The target is a PsbP C-terminal domain-containing protein from Pentapetalae.

Target sequence: MSSPRTLFPVSLPKASLSSTQQHNPDTTHYLNLNTNNDNTHKATQLGFLSKRRNLNLVILALFSNGFLPNMTTKPILAEELQLQRYIDPKEGFTLLRPSSWIKVDKAGATVLFEEANKGSNNVGVVVNPVRLTSLGEFGTPQFVAEKLIQAERRKESTNDAEVISVAERSGQGGSQVYEFEYKVDSTRGGMKRIFSAVFVASKKLYLLNITHSDKPDSPLDVHTRMMLEQVLHSFDAAPQT

Starting minibinder: MTFMERIEELKKKGFTDEELDIIIEDAIGYALRGINVPFSDELLEKLAKAFGTTKEDIRKKRLEYLVN

Co-folded model of the target and the binder:
């Protein structure tokens, strides 16, 4: 059990809160929040709109047409969703993250953002060395999701676990990125919705895990879901220094 | 050598399909969720022999032999 390279995420929703127990010490290179210039986003979810322009330029173009955003194109989502860009130049990744969530230093997480006073709702990144050159070496997205959910179901605390969706996209430089959405009903943490994105670059596996409560009497609301989906789709490689 | 080619090498060394499925599940579950799949003592012994090491080393570093 090689602690610096493994263990995150050890458990689904609660492990994100407790990621300091799980391991990967001190790769928490902390890109200070002063680099969270939302106006210079390099990549957003909207394809060609994420090419080189910051989100504000996209928002201005839409308003210049005399049309209020009606959410069909969602080119202003980052500011409406209160997202800001986080860049880790030491490890070489970037993502949008909720502006109001608190950056927390915990062992085992390269970076972790927790919802204020609700740390079981979080966005975490782990970076570990691997021999893989791509995720395709593990198999297709569906095969990988199947094995992941099988492993989750072995935990005694898991009452139920189900894959909701599986997707694949291209990241920077044509990197293969797998995206997963699944749910877990845990005796310890209750019902959670989990979004994961993963890619391999430069012999490192980059893993994003997003965890949020999703109970029948308090479901993950649409606004929060849209925010977290933008976080999920924004996860990508960045230049490394 | 790819991950699946390494799995095929274990198959040639006499690992059963059931044992290989557990190893694959462990590798993926651990890499992506930090989940340790329980290995039986017999599986640990077979892995230790195949990699020329001890059961304790396999328990500690199992993914380093296949993934890292």
């Amino acid at each position: 059990m090689s602690s610096p390279r493994t263990l995150f995420p050890v458990s689904l929703p609660k492990a994100s809160l407790s990621s300091t127990q799980q391991h990967n010490p001190d790769t928490t290179h902390y890109l200070n929040l002063n680099t969270n210039n939302d106006n210079t986003h390099k990549a957003t979810q909207l394809g060609f709109l994420s090419k080189r322009r910051n989100l504000n330029l996209v928002i201005l173009a839409l308003f210049s047409n005399g049309f209020l955003p009606n959410m069909t194109t969602k080119p202003i989502l980052a500011e409406e969703l209160q997202l800001q860009r986080y860049i880790d130049p030491k490890e070489g990744f970037t993502l949008l993250r909720p502006s109001s969530w608190i950056k927390v230093d915990k062992a085992g997480a390269t970076v972790l953002f927790e919802e204020a006073n609700k740390g079981s709702n979080n966005v975490g990144v782990v970076v570990n060395p691997v021999r893989l050159t791509s995720l395709g070496e593990f198999g297709t997205p569906q095969f990988v999701a199947e094995k992941l959910i099988q492993a989750e179901r072995r935990k005694e605390s898991t009452n139920d676990a189900e894959v909701i969706s599986v997707a694949e996209r291209s990241g920077q430089g044509g990197s293969q990125v797998y995206e997963f959405e699944y749910k877990v009903d845990s005796t310890r943490g209750g019902m959670k919705r989990i979004f994961s994105a993963v890619f391999v670059a430069s012999k490192k596996l980059y893993l994003l895990n997003i965890t949020h409560s999703d109970k029948p009497d308090s479901p993950l609301d649409v606004h929060t879901r849209m925010m977290l989906e933008q976080v999920l789709h924004s996860f990508d490689a960045a230049p490394q220094t | 050598m790819t991950f699946m080619e390494r799995i095929e090498e274990l198959k040639k060394k006499g690992f059963t399909d059931e044992e290989l499925d557990i190893i694959i599940e462990d590798a993926i579950g651990y890499a992506l969720r930090g989940i340790n799949v329980p290995f039986s003592d017999e599986l640990l012994e077979k892995l230790a022999k195949a990699f020329g090491t001890t059961k304790e080393d396999i328990r500690k570093k199992r993914l380093e032999y296949l993934v890292n």

All structures here are computed, as is every verdict on whether binding rises, falls or holds steady; nothing is measured.

On the binder's second helix, Leu32 rests against the target's Val198 and Leu205, while Arg33 touches its Leu148 and hydrogen-bonds to its Tyr182. What does L32H/R33L do?

Prediction: Computed binding goes down sharply, and no reliable docked structure emerges. Putting a polar ring in a hydrophobic patch and removing a hydrogen bond could both contribute. The starting design remains the incumbent, the best so far.

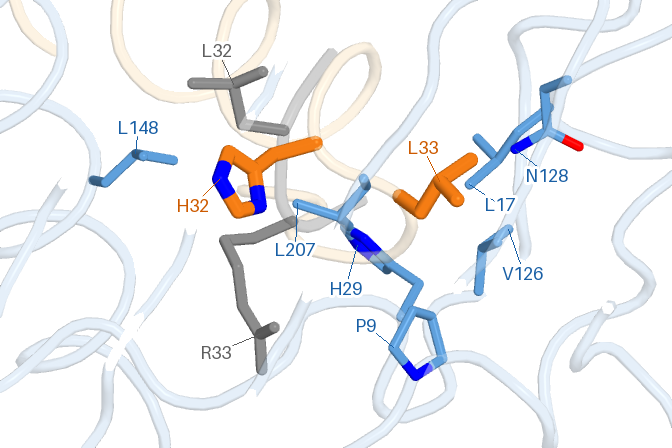
L32H/R33L near target Leu148 and Leu207, with old side chains gray, new ones orange and target residues blue. Only one of the repeated predictions is pictured each time, with dashes for its possible hydrogen bonds; a bond that most other predictions lack is treated as absent in the text.

Binder Phe3, in the first helix, touches target Glu137 and Phe138, whereas loop residue Gly34 has no steady partner. How does F3M/G34V fare?

Prediction: Computed binding goes far down. Met3 keeps only the Phe138 contact, and binder Ile35 leaves target Ala151 and Glu152. Branched valine may distort a turn that glycine accommodates.

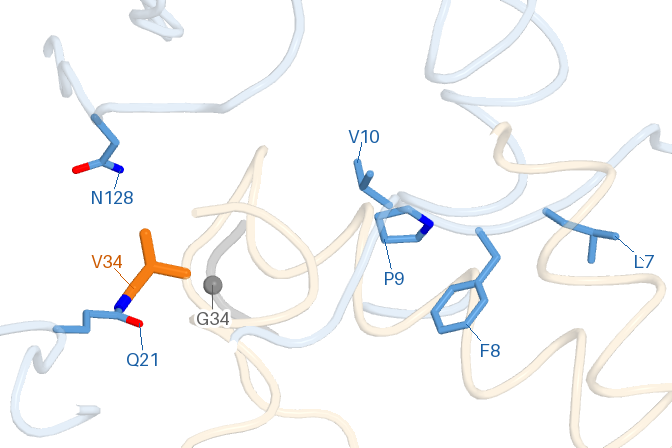
G34V with target Phe8, Pro9 and Val10.

Binder Arg6 lies against the target's like-charged Arg131, and Ile28, on the second helix, nestles among its Phe138, Phe143, Val144 and Lys147. What follows from R6W/I28M/R33F, which also replaces the partner of target Tyr182?

Prediction: The variant has no credible pose, and computed binding goes down steeply. Any relief of charge repulsion is presumably outweighed, but the three mutations cannot be separated.

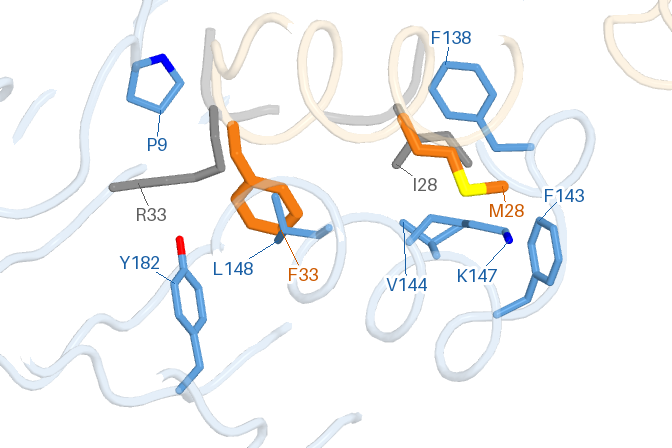
I28M/R33F laid onto the earlier pose, near target Phe138, Leu148 and Tyr182.

What about R6K/R33F, which alters the same two arginines beside target Arg131 and Tyr182 but leaves binder Ile28 alone?

Prediction: Computed binding goes down. Lys6 has no steady contact, while Phe33 meets a broad patch including target Val144, Leu148, Phe180 and Leu207. The Tyr182 hydrogen bond disappears and the binder shifts, suggesting that added hydrophobic contact does not repay the disruption.

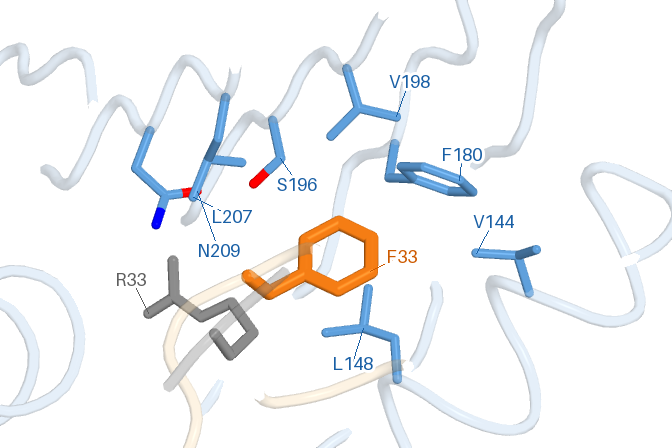
R33F with target Val144, Leu148, Phe180 and Leu207.

Neither Arg59 nor Leu63, in the binder's fourth helix, steadily touches the target. Does R59K/L63W matter?

Prediction: Computed binding goes up, making this variant the incumbent. Trp63 reaches target Val130, Lys59 stays free, and the shifted pose brings binder Met4 against target Glu137. The larger aromatic ring may help by covering a hydrophobic edge.

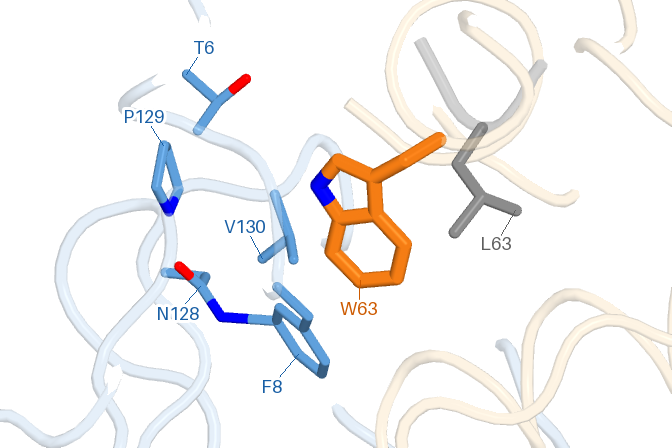
L63W with target Asn128, Pro129 and Val130.

Glu25, on the binder's second helix, touches target Lys147, hydrogen-bonds to Gln150 and the Ala151 backbone, and forms a salt bridge with Arg154. The binder's loop residue Asn36 has no regular partner. What happens with E25I/N36V?

Prediction: Up goes computed binding, and both mutations join the incumbent. Ile25 lies against Gln150, Ala151 and Arg154, Val36 remains free, and binder Met4 gains target Phe143. Nonpolar packing may serve this surface as well as polar bonds, which must compete with water.

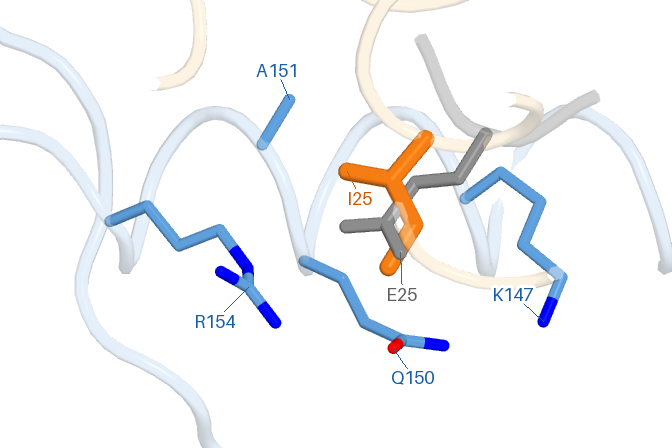
E25I with target Lys147, Gln150, Ala151 and Arg154.

Binder Arg33 now forms salt bridges with target Asp26 and Glu152, besides its Leu148 and Tyr182 contacts. The binder's Pro38, in a loop, has none. What is the effect of R33P/P38E?

Prediction: Computed binding goes down heavily. Pro33 retains only Leu148, Glu38 finds no partner, and binder Leu32 loses a backbone hydrogen bond to target Asn209. Proline cannot reproduce arginine's polar bonds and may also strain the helix.

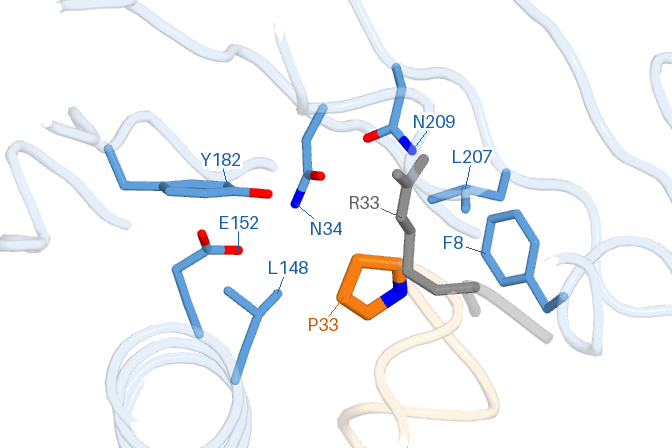
R33P with target Leu148, Glu152 and Tyr182.

In that same binder loop, Gly34 has no lasting contact and Val37 leans on target Arg154. How does G34M/V37D compare with the incumbent?

Prediction: Computed binding goes down a long way. Met34 reaches target Leu148 and Glu152, but Asp37 only grazes Arg154 despite their opposite charges. The binder's hydrogen bonds to target Asn209 and Tyr182 vanish, perhaps because replacing glycine reshapes the turn.

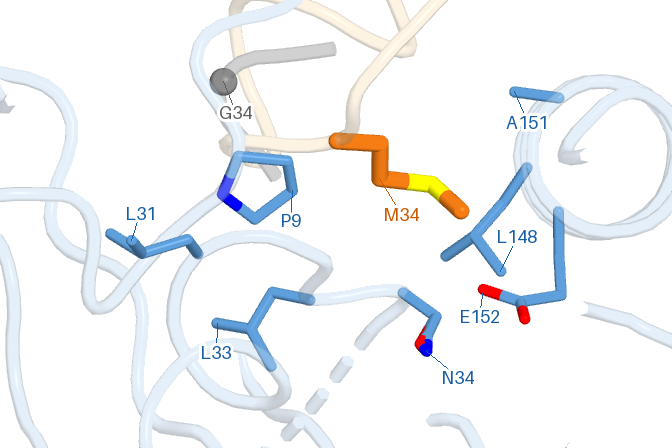
G34M near target Leu148, Ala151 and Glu152, with the old binder laid onto the new pose.

Binder Met4, in the first helix, touches target Phe143, while Arg33 holds its polar network. Where does M4L/R33V lead?

Prediction: Here computed binding goes down. Leu4 meets target Glu137 instead. Val33 touches target Leu148 and Glu152 but can form neither salt bridges nor the Tyr182 hydrogen bond, a plausible cost.

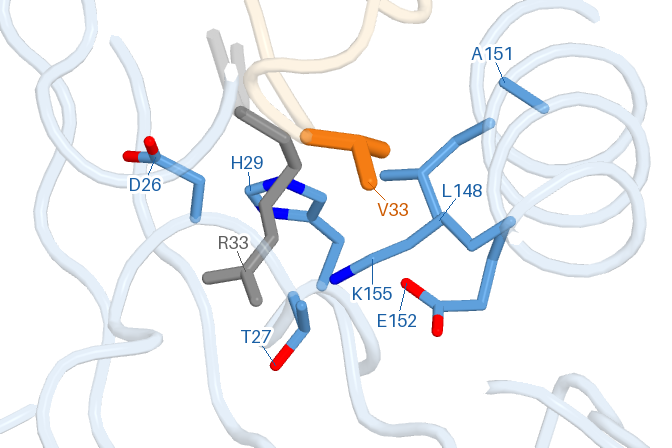
R33V with target Asp26, Leu148 and Glu152.

Binder Phe3 and the second helix's Ala31 both contact target Phe138. What comes of F3L/A31V?

Prediction: Computed binding holds about level, and the incumbent stays. Both new residues touch Phe138 and Val31 adds target Leu205, while binder Ile28 loses Phe138. The patch seems to tolerate some redistribution of hydrophobic bulk.

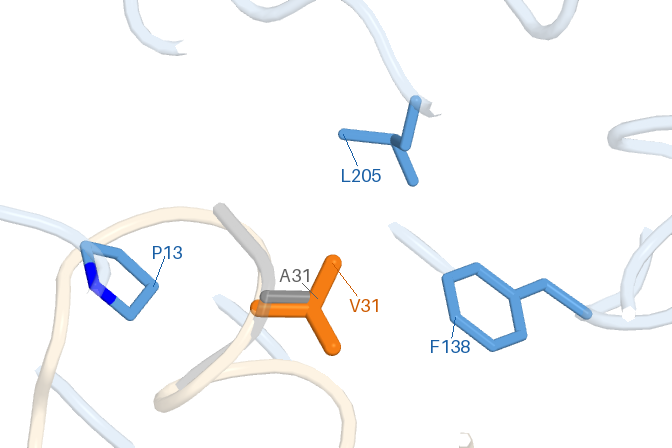
A31V with target Phe138 and Leu205.

Binder Val67, in the fourth helix, also touches target Phe138. What if it changes along with Arg33, the partner of target Glu152 and Tyr182, in R33H/V67T?

Prediction: Computed binding goes down. His33 preserves the Tyr182 hydrogen bond but not the salt bridges, and Thr67 merely brushes target Arg131. That hydrogen bond alone appears insufficient, although the more polar threonine may share the blame.

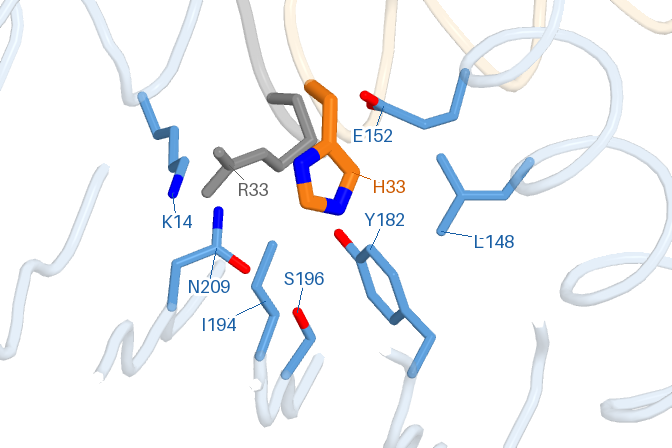
R33H with target Leu148, Glu152 and Tyr182.

Binder Met4 contacts target Phe143 and Val37 contacts Arg154, while Ile28 sits among the target's Phe138, Val144, Lys147 and Leu148. What does M4S/I28L/V37A yield?

Prediction: Computed binding is essentially unchanged, so the mutations are not kept. Leu28 holds all those neighbors except Leu148, whereas Ser4 and Ala37 hardly reach the target. A similarly sized aliphatic residue apparently suffices at 28, and the two trimmed side chains seem less important.

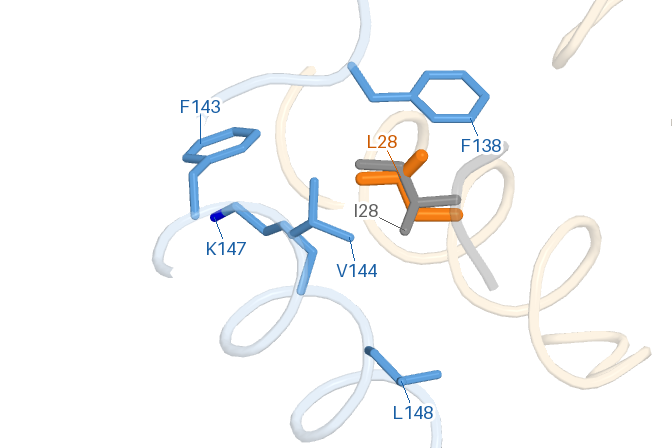
I28L with target Phe138, Val144, Lys147 and Leu148.

Binder Ile25 lies on target Gln150, Ala151 and Arg154, Ile28 occupies its hydrophobic site, and Pro38 is unengaged. How does I25L/I28K/P38L perform?

Prediction: Computed binding goes down drastically, with no dependable pose. Placing lysine's charge among hydrophobic groups and beside target Lys147 is a likely cause, though it is not tested alone.

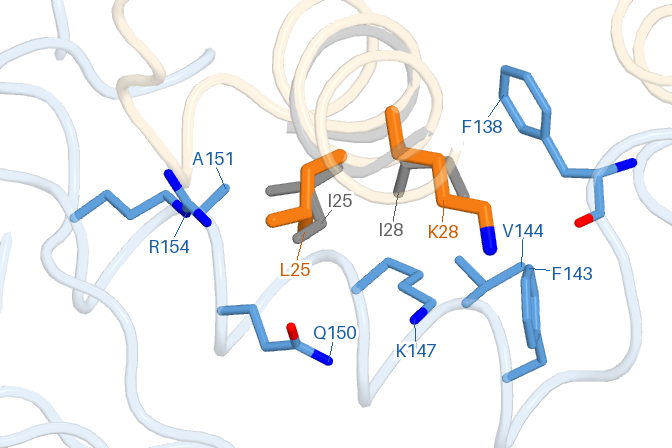
I25L/I28K laid onto the earlier pose, near target Phe138, Lys147 and Ala151.

Binder Leu32 now touches target Leu148 and Val198, with its backbone bonded to Asn209. One turn away, Ile28 shares Leu148. What results from I28F/L32Q?

Prediction: No convincing complex forms, and computed binding goes far down. Phenylalanine may crowd the site, while glutamine brings a polar amide to a nonpolar surface.

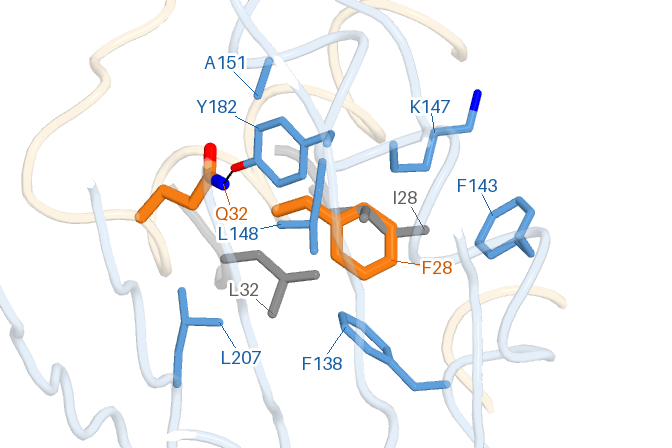
I28F/L32Q with target Phe138, Leu148 and Leu207.

Lys55, Ile58 and Leu66 belong to the binder's fourth helix, and none has a steady target contact. What does K55I/I58A/L66F change?

Prediction: Computed binding goes up, and the variant becomes the incumbent. The new side chains also lack steady partners, so their contacts do not explain the gain. An indirect adjustment is possible, since backbone hydrogen bonds form from binder Phe3 to target Glu137 and from binder Glu64 to target Arg131.

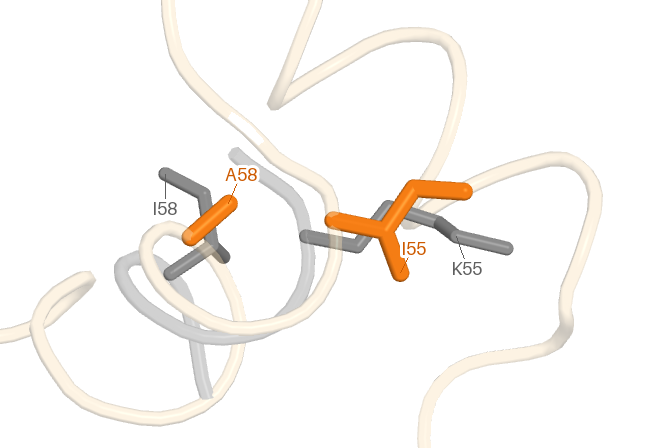
K55I/I58A, with no target residue close enough to be drawn.

Binder Ile25 now rests on target Lys147, Gln150 and Ala151, and Trp63 no longer touches the target consistently. What is expected of I25G/W63H?

Prediction: Computed binding goes down sharply. Gly25 scarcely reaches Lys147, His63 has no stable partner, and binder Ile24 and Ile28 lose target Lys147 and Leu148, respectively. Glycine removes a packing surface and may loosen the helix, though losing tryptophan could also matter.

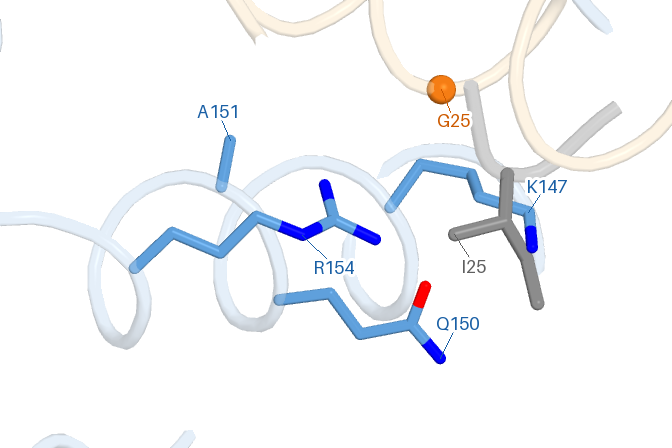
I25G with target Lys147, Gln150, Ala151 and Arg154.

The best design overall carries E25I/N36V/K55I/I58A/R59K/L63W/L66F. Its computed binding is far above that of the start, and its interface is predicted with confidence.

Final sequence: MTFMERIEELKKKGFTDEELDIIIIDAIGYALRGIVVPFSDELLEKLAKAFGTTIEDAKKKRWEYFVN

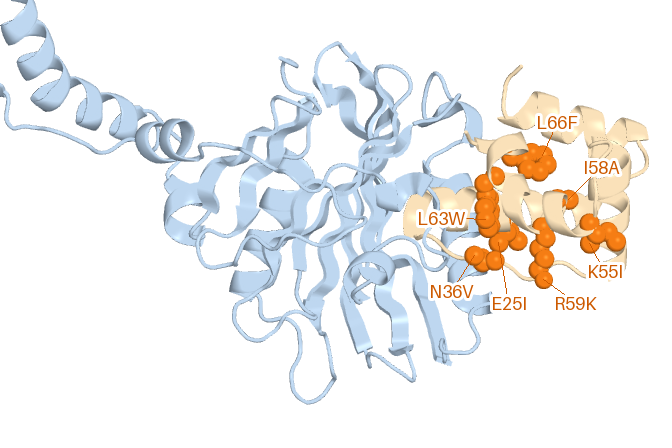
The final complex, with the target pale blue, the binder pale orange and side chains that differ from the start as orange spheres.

The predictions favor a binder whose second helix presents moderately sized hydrophobic side chains: isoleucine at 25 against target Lys147, Gln150 and Ala151, isoleucine or leucine at 28 by target Phe138 and Val144, and leucine at 32 on target Leu148 and Val198. They favor arginine at 33, which pairs with target Glu152 and Tyr182, followed by glycine at 34. Around this core, binder Asp21 forms a salt bridge with target Lys147, hydrophobic residues at 3 and 31 cover target Phe138, and the backbone at 64 and 67 bonds to target Arg131. The fourth-helix mutations are worth retaining, though their contribution seems largely indirect.

The changes to avoid are charge or aromatic bulk at 28, polar residues at 32, glycine at 25, and replacement of Arg33 or Gly34. Because every variant combines mutations, each of these preferences remains an inference.